User: A phenylalanine on one of the target's strands lies among several side chains of a binder helix. The target is the outer membrane insertion C-terminal signal protein from Flavobacteriaceae, and its partner is a 64-residue minibinder. How do they fit together?

Target: MTKITLKAIFIFYLLFSFYQAKAQVSVSYFGNSDNSKVGVGYDFNEKLWTELRIYSGTSLENVTAEAVLNYNFLRREEYRTYIGGGIVVNNLNGIVVPIGAQFTPFENLKNFSFHIELQPMYEVDYADLFVNGFGGIRYKFN

Starting binder: DDDSSFSSFSSAFFALFLLIYVLEYGDGKDRFYAFFFALFYIFKATGPTSRRFKRLLEKKQKEQ

The predicted pose of the binder on its target:
């Protein structure tokens, strides 16, 4: 019985911690006509942010994951542009170079944003090059 | 195939850089429309690559 109570306390603590993060943590969805990813992001500051992403169609036992670190090189009220580097691991293994824009067009919905991202990827096992385009949405927690 | 892929990559990067230009120069409505037009164009330009990436990913997932 105490396990359920401890789980509830732990979940509440996590929710409270996210609430206190003041938009440092975010969740995202990136997609195109063929692929999609869900992700959890963290803003270190106004310039630097990271994200862990999971490709859709992946079972929990066979997850393809992407980790990126992005730098915002133009920062404006309604948009930010970024370039980054990262890795994709498991089923495909490689290096990615995300280049994109985050667009926040709604003044009263600053927690919600749209993304467009071009992502060159070098897959090392097959020595293959991809340039994938993604559109996305992001929600920052307060 | 290869020539088409190279032209598509160049076009996609050009579209992204044009979007960045419009985001910097334009007003709110121009930015909104430019963002979504660029997104549509980039999806079309990178479509063959995204399909190839999906096929490889699915193949590897079946192989475990």
């Amino acid at each position: 019985m105490t396990k359920i109570t401890l789980k509830a306390i732990f979940i509440f603590y996590l929710l409270f911690s996210f609430y206190q993060a003041k938009a440092q943590v975010s969740v995202s969805y990136f997609g195109n006509s063929d692929n999609s990813k869900v992700g959890v992001g963290y803003d270190f500051n106004e310039k630097l942010w990271t994200e862990l992403r999971i490709y859709s169609g992946t079972s929990l036992e066979n997850v393809t994951a992407e980790a990126v670190l992005n730098y915002n090189f133009l920062r404006r009220e309604e948009y930010r542009t970024y370039i980054g580097g990262g890795i994709v691991v498991n089923n495909l293994n490689g290096i990615v170079v995300p280049i994109g824009a985050q667009f926040t067009p709604f003044e009263n919905l600053k927690n919600f944003s749209f993304h467009i991202e071009l992502q060159p990827m070098y897959e090392v096992d097959y020595a293959d090059l991809f340039v994938n385009g993604f559109g996305g949405i992001r929600y920052k927690f307060n | 195939d290869d020539d088409s892929s190279f032209s598509s990559f160049s076009s996609a990067f050009f579209a992204l850089f044009l979007l960045i230009y419009v985001l910097e120069y334009g007003d709110g409505k121009d930015r909104f429309y430019a963002f979504f037009f660029a997104l549509f164009y980039i999806f079309k330009a990178t479509g063959p690559t995204s399909r190839r990436f999906k096929r490889l990913l699915e193949k590897k997932q079946k192989e475990q």

Advisor: All structures and binding effects here are computed, not measured. That phenylalanine is target F130, contacted by the binder's second helix, which also reaches nearby polar loops. The first helix rests mainly on hydrophobic strand residues. The starting binder is the current lead.

User: Would L23W, R31K and S50T be a gain or a loss for binding?

Advisor: Neither, as predicted, so the lead stays. In the first helix, W23 adds contact with target E78 and P105. In the second, K31 keeps the salt bridge to target E78, while T50 trades hydrogen bonds with target D34 and N35 for one with N132.

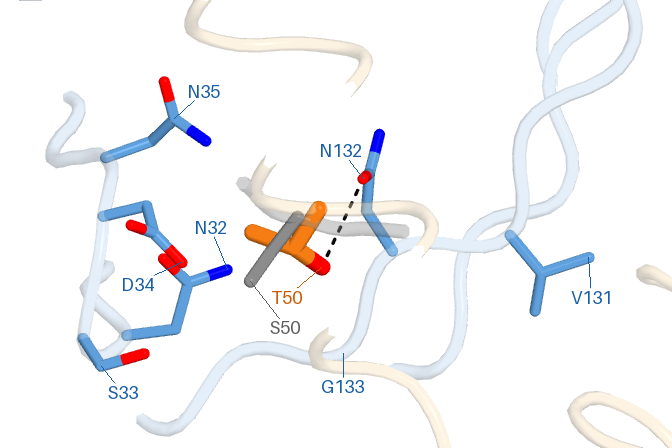
S50T near target D34, N35 and N132, with the old side chain gray, the new one orange and target residues blue. These views use one predicted model apiece and draw its polar contacts as dashes; a bond that most other predictions lack is treated as absent in the text.

User: Where does the F35W, L39Y, K54Q variant land relative to the current lead?

Advisor: Below it in predicted binding. W35 spreads onto target A101 and Q102, but binder F32 loses target F103 and P105, perhaps displaced by the bigger ring. Y39 keeps leucine's partners, and Q54 shifts from target D34 to N35.

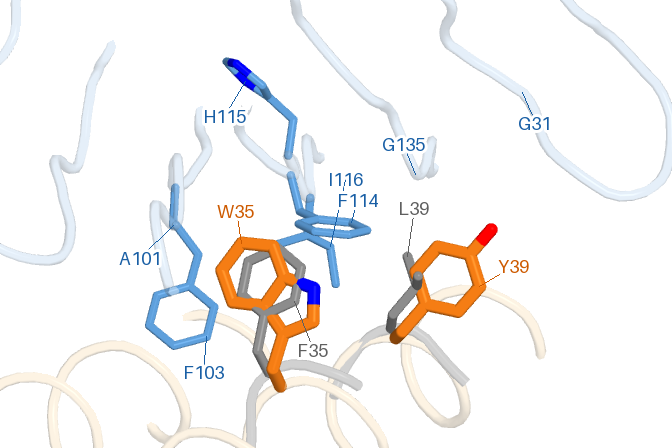
F35W and L39Y beside target F103, F114, I116 and G135.

User: True or false: E24K, R52F and K60Y change binding very little.

Advisor: False; predicted binding deteriorates sharply. The variant cannot be placed reliably, so its contacts are unknown. In the lead, binder E24 pairs with target R76, and binder R52 with target D128. Neither replacement can form that salt bridge, a plausible cost.

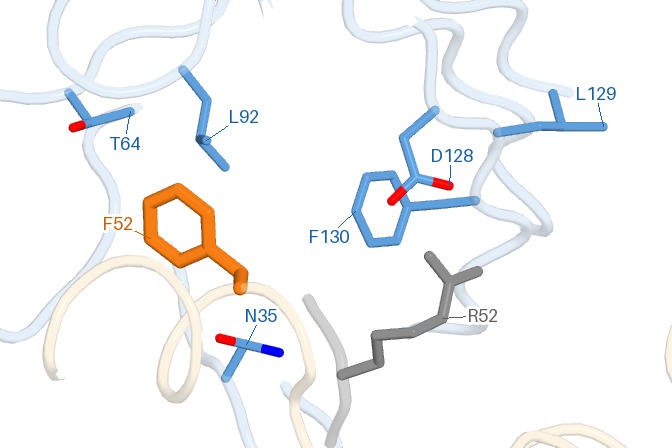
R52F, overlaid on the earlier design's pose, near target D128, L129 and F130.

User: Where does the S8A, F43L, K60R variant stand against the current lead?

Advisor: Ahead in predicted binding, and it becomes the lead. R60 keeps target N91 and Y126 and adds a salt bridge to D125. L43 retains target N32, G133 and F134 but loses G135, and position 8 still has no lasting contact. The new charge pair may explain the gain, though it is not tested alone.

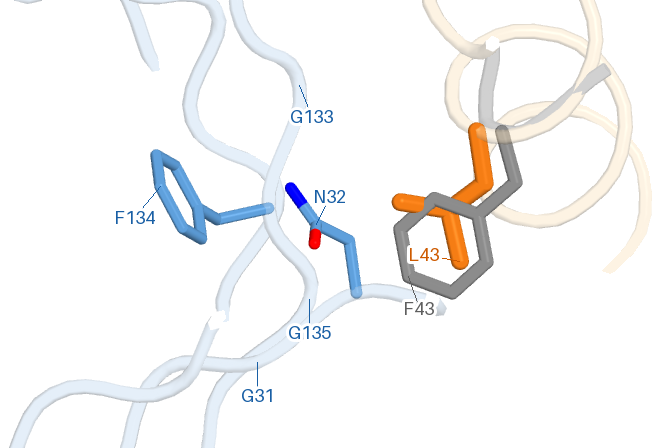
F43L beside target N32, G133, F134 and G135.

User: Do F53M and K54R improve complementarity at the interface?

Advisor: Yes, modelled binding improves, and both carry forward. Flexible M53 gives up target N35 but keeps the ring's place against Y55, L92, M121 and F130. R54 stays against target D34 and N35 and adds a hydrogen bond to the S56 backbone. Either mutation could be responsible.

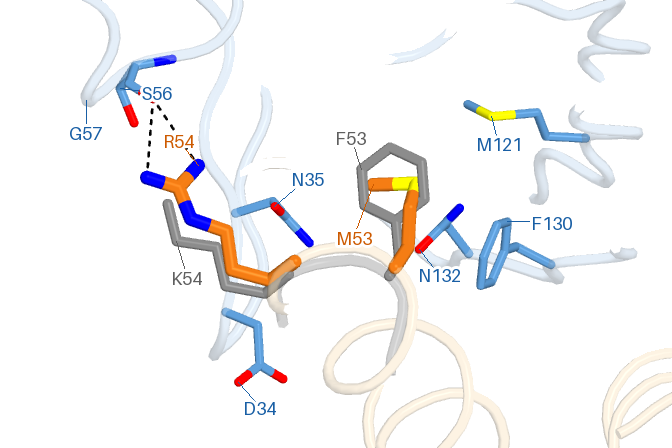
F53M and K54R among target D34, S56, M121 and F130.

User: Would F32I, S50Q and Q61H be a gain or a loss?

Advisor: A predicted loss. I32 moves from target P105 to F103. Q50 hydrogen-bonds to the target's S33 backbone and no longer to N32, while H61 keeps glutamine's neighbours. Farther away, binder S5 loses target L129. The contacts identify no single culprit.

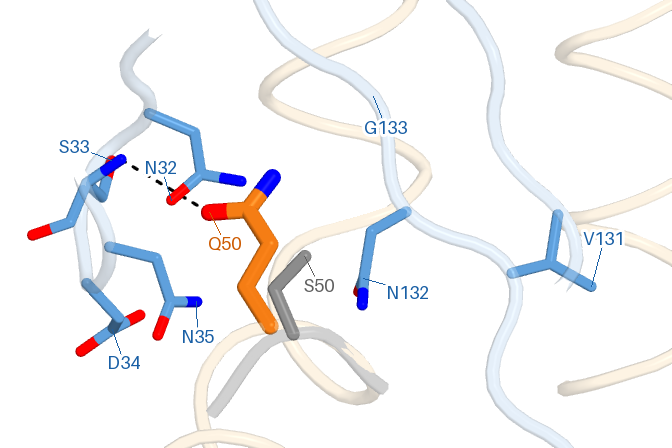
S50Q near target N32, S33, D34 and N132.

User: Where does the L16F, R31I, L56I variant land?

Advisor: Far below the current lead in the predictions. F16 adds target G100, but uncharged I31 forfeits the salt bridge to target E78. I56, branching closer to the backbone, loses target L92 and E123. Both losses may matter.

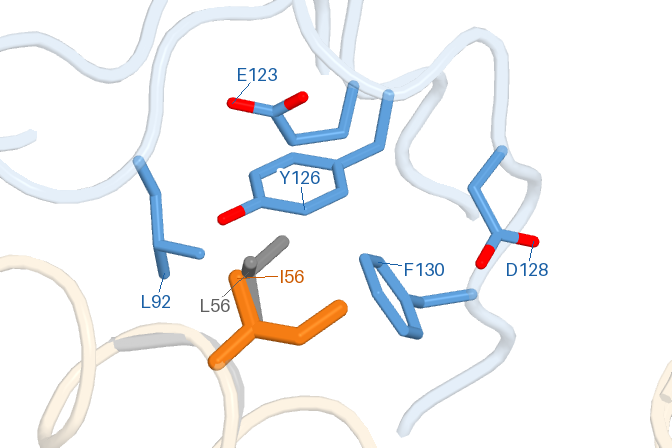
L56I beside target L92, E123, Y126 and F130.

User: True or false: E24F with S50Y changes binding very little.

Advisor: False; binding is expected to fall steeply. F24 touches target L74 but abandons the salt bridge to R76 and the hydrogen bond to Y79. Binder R31 now sits near the similarly positive target R76. Y50 still makes hydrogen bonds, so suspicion falls more on position 24.

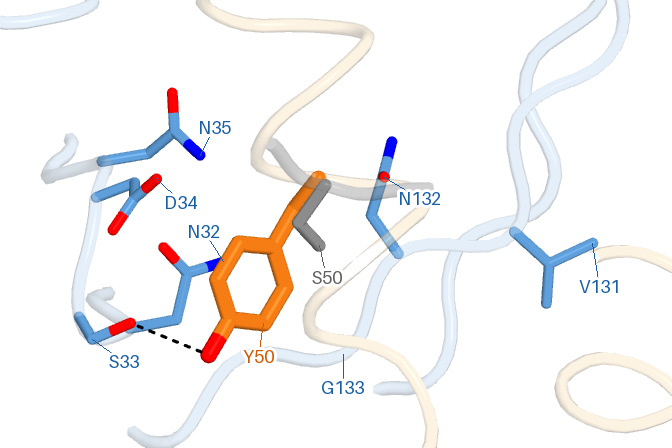
S50Y near target N32, S33, D34 and N132.

User: Where does L19R with R60E stand against the current lead?

Advisor: Far behind in predicted binding. E60 hydrogen-bonds to target Y126 but cannot form arginine's salt bridge with D125. R19, like the leucine, only grazes the target, yet brings a charge near its nonpolar A101 and I116, which may also hurt.

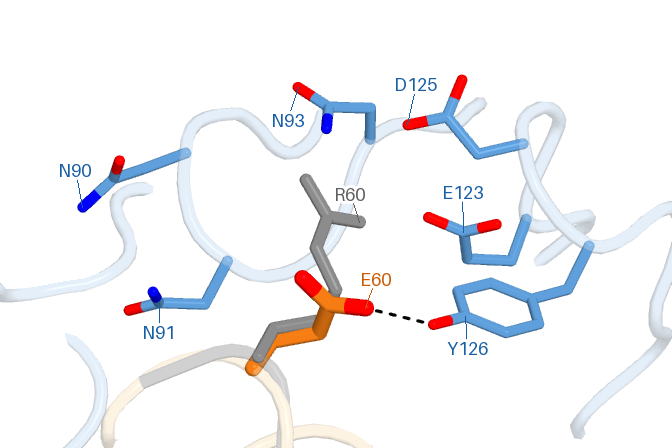
R60E near target N91, D125 and Y126.

User: Do T49Q, S50Q and L56A improve complementarity?

Advisor: Yes, predicted binding improves, making this the current lead. Q49 keeps the hydrogen bond to the target's V131 backbone and adds packing there. Q50 reaches the backbone of target S33. Small A56 sheds target L92 and E123, but its backbone bonds to Y126, perhaps through a closer approach. S50Q also appears in an earlier losing variant, so it does not guarantee a gain.

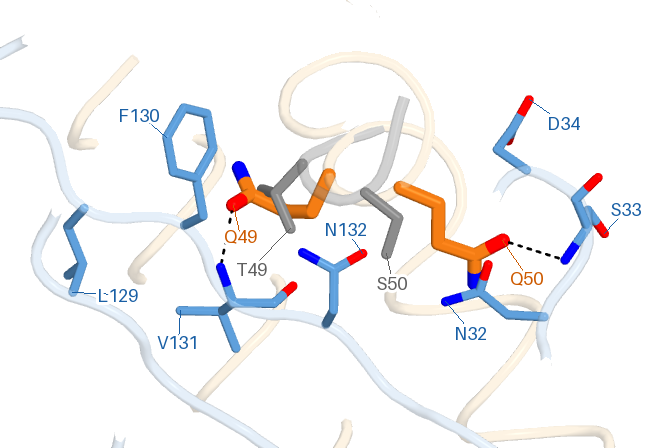
S50Q and T49Q beside target S33, V131 and N132.

User: Would F6K, R31K and R60D be a gain or a loss?

Advisor: A large predicted loss. The lead's R60 now bridges target E123 and D125, whereas D60 holds only target N91. K31 preserves arginine's contacts, and K6 loses just a glancing touch on target L129, so the charge reversal is the likeliest cause.

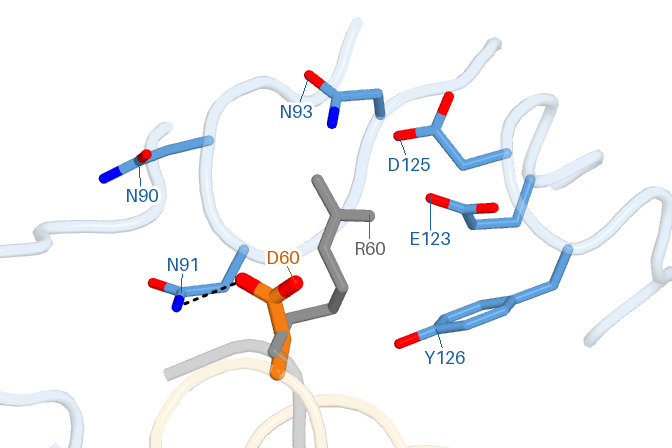
R60D near target N91, E123 and D125.

User: Where does A38L with Q49R land?

Advisor: Far below the current lead, with no dependable predicted arrangement. In the lead, A38 skims target I116 and Q49 bonds to target V131. Larger side chains might crowd these spots, but there are no new contacts to check.

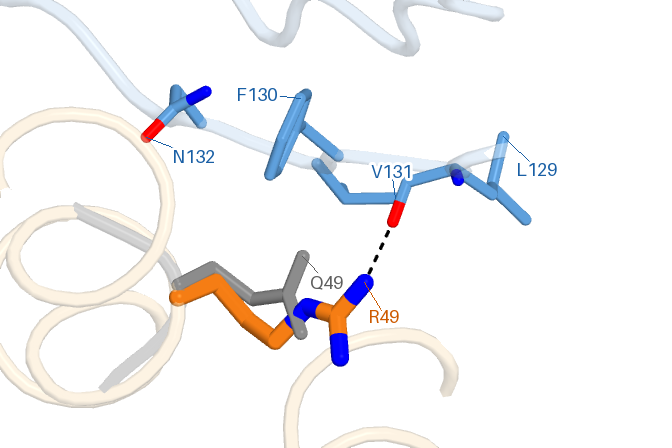
Q49R near target F130, V131 and N132.

User: True or false: A8E, L39F and R54W change binding very little.

Advisor: False; computed binding deteriorates greatly. W54 reaches target Y55, T58, L60 and L92 but leaves D34 and the S56 backbone. F39 adds target G135, and E8 makes no stable contact. Extra packing apparently fails to offset the losses, which include binder S5's bond to target L129.

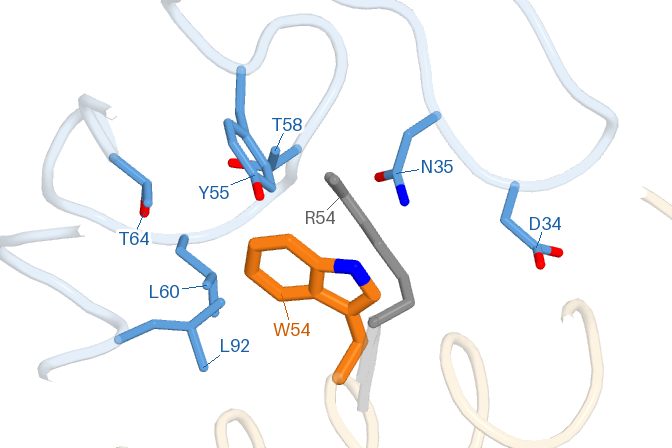
R54W among target D34, Y55, T58 and L92.

User: Where does Q50S with R60K stand?

Advisor: Level with the current lead in predicted binding, so neither is kept. K60 preserves the salt bridges to target E123 and D125, suggesting that charge matters more than arginine's shape. S50 hydrogen-bonds to target S33 and D34, serving the same loop as glutamine.

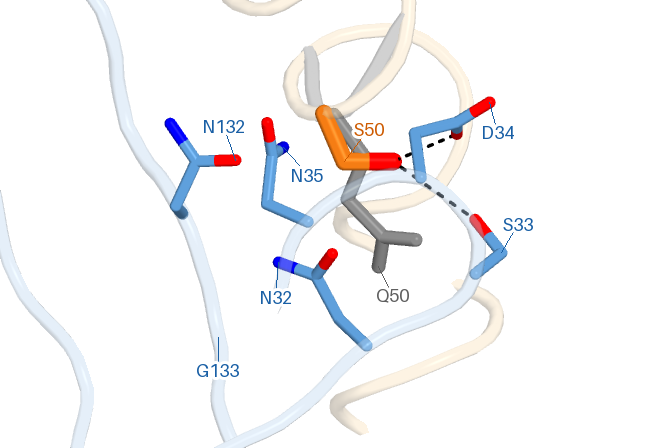
Q50S beside target S33, D34, N35 and N132.

User: Do M53I and L57W improve complementarity?

Advisor: No, modelled binding is about unchanged, and the lead stays. I53 loses target N35 and M121 but holds L92 and F130, while W57 adds target T64. This patch seems to accept several hydrophobic shapes, though the mutations could offset each other.

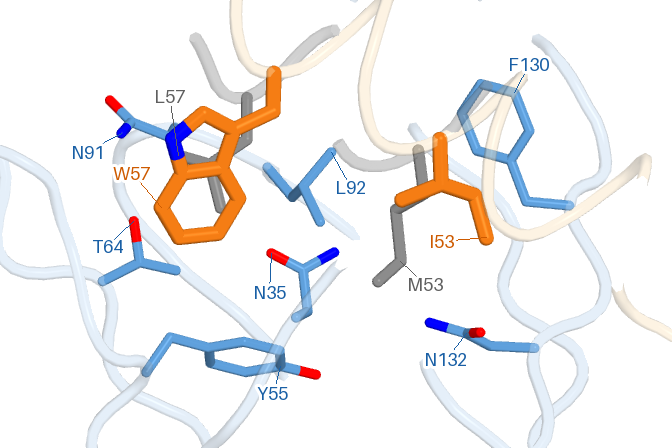
M53I and L57W among target Y55, T64, L92 and F130.

User: Would F9W, K59V and R60T be a gain or a loss?

Advisor: A heavy predicted loss. T60 bonds to the backbone of target N91 but loses the bridges to E123 and D125. W9 leaves target L118 and P120 for L129, and V59 drops a faint contact with target Y126. Lost charge pairing and shifted packing may both contribute.

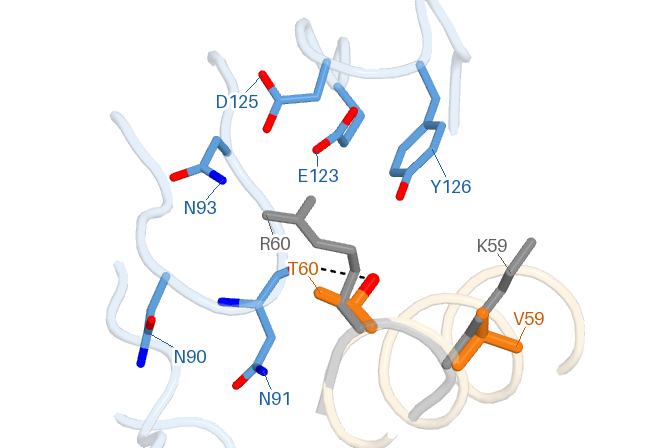
R60T and K59V near target N91, E123, D125 and Y126.

User: Where does the A8D, R51H, A56F variant land?

Advisor: Far below the current lead in predicted binding. F56 reaches target L92 and E123 but loses the backbone bond to Y126. H51 adds a hydrogen bond to target D34, D8 has no steady partner, and binder S5 loses target L129. Bulk at 56 may be costly, as may an acid at 8.

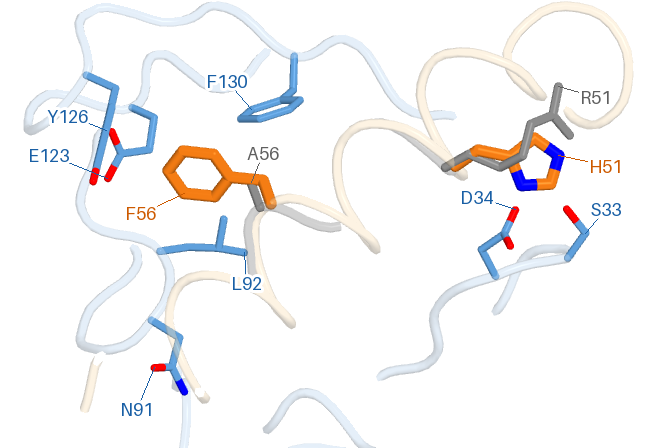
A56F and R51H near target D34, L92, Y126 and F130.

User: Which design is best overall?

Advisor: The one carrying S8A, F43L, T49Q, S50Q, F53M, K54R, L56A and K60R. It is predicted to bind far better than the start, with a confidently modelled interface.

Final binder: DDDSSFSAFSSAFFALFLLIYVLEYGDGKDRFYAFFFALFYILKATGPQQRRMRRALEKRQKEQ

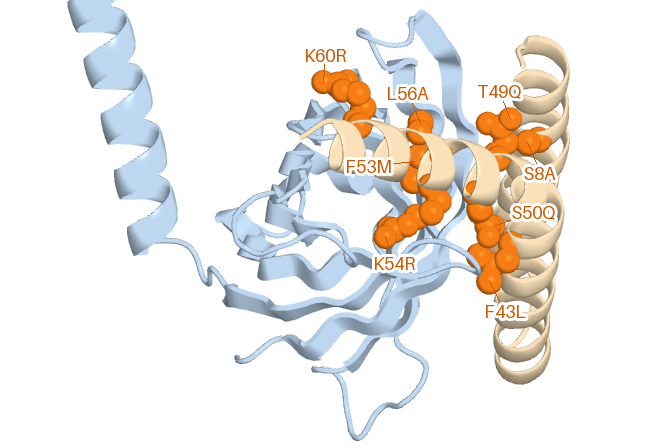
The final complex, with the target pale blue, the binder pale orange and side chains that differ from the start as orange spheres.

User: What does this target want from a binder?

Advisor: The mutations come in groups, so individual preferences are inferences. The predictions favor hydrophobic side chains along the strands: binder F9, F13 and L16 across target I99 and L118, F35 and L39 on target I116, and M53 on target F130. Around these, they favor matched charges: arginine or lysine at binder 60 for target E123 and D125, binder E24 for target R76, a positive residue at binder 31 for target E78, and binder R52 for target D128.

They also favor hydrogen bonding from binder Q49, R54 and glutamine or serine at 50, along with a small residue at 56. The changes to avoid are neutralizing or reversing those charges, adding charge at binder 8 or 19, and enlarging 35, 39, 54 or 56 with rings, where extra contacts accompany weaker predicted binding.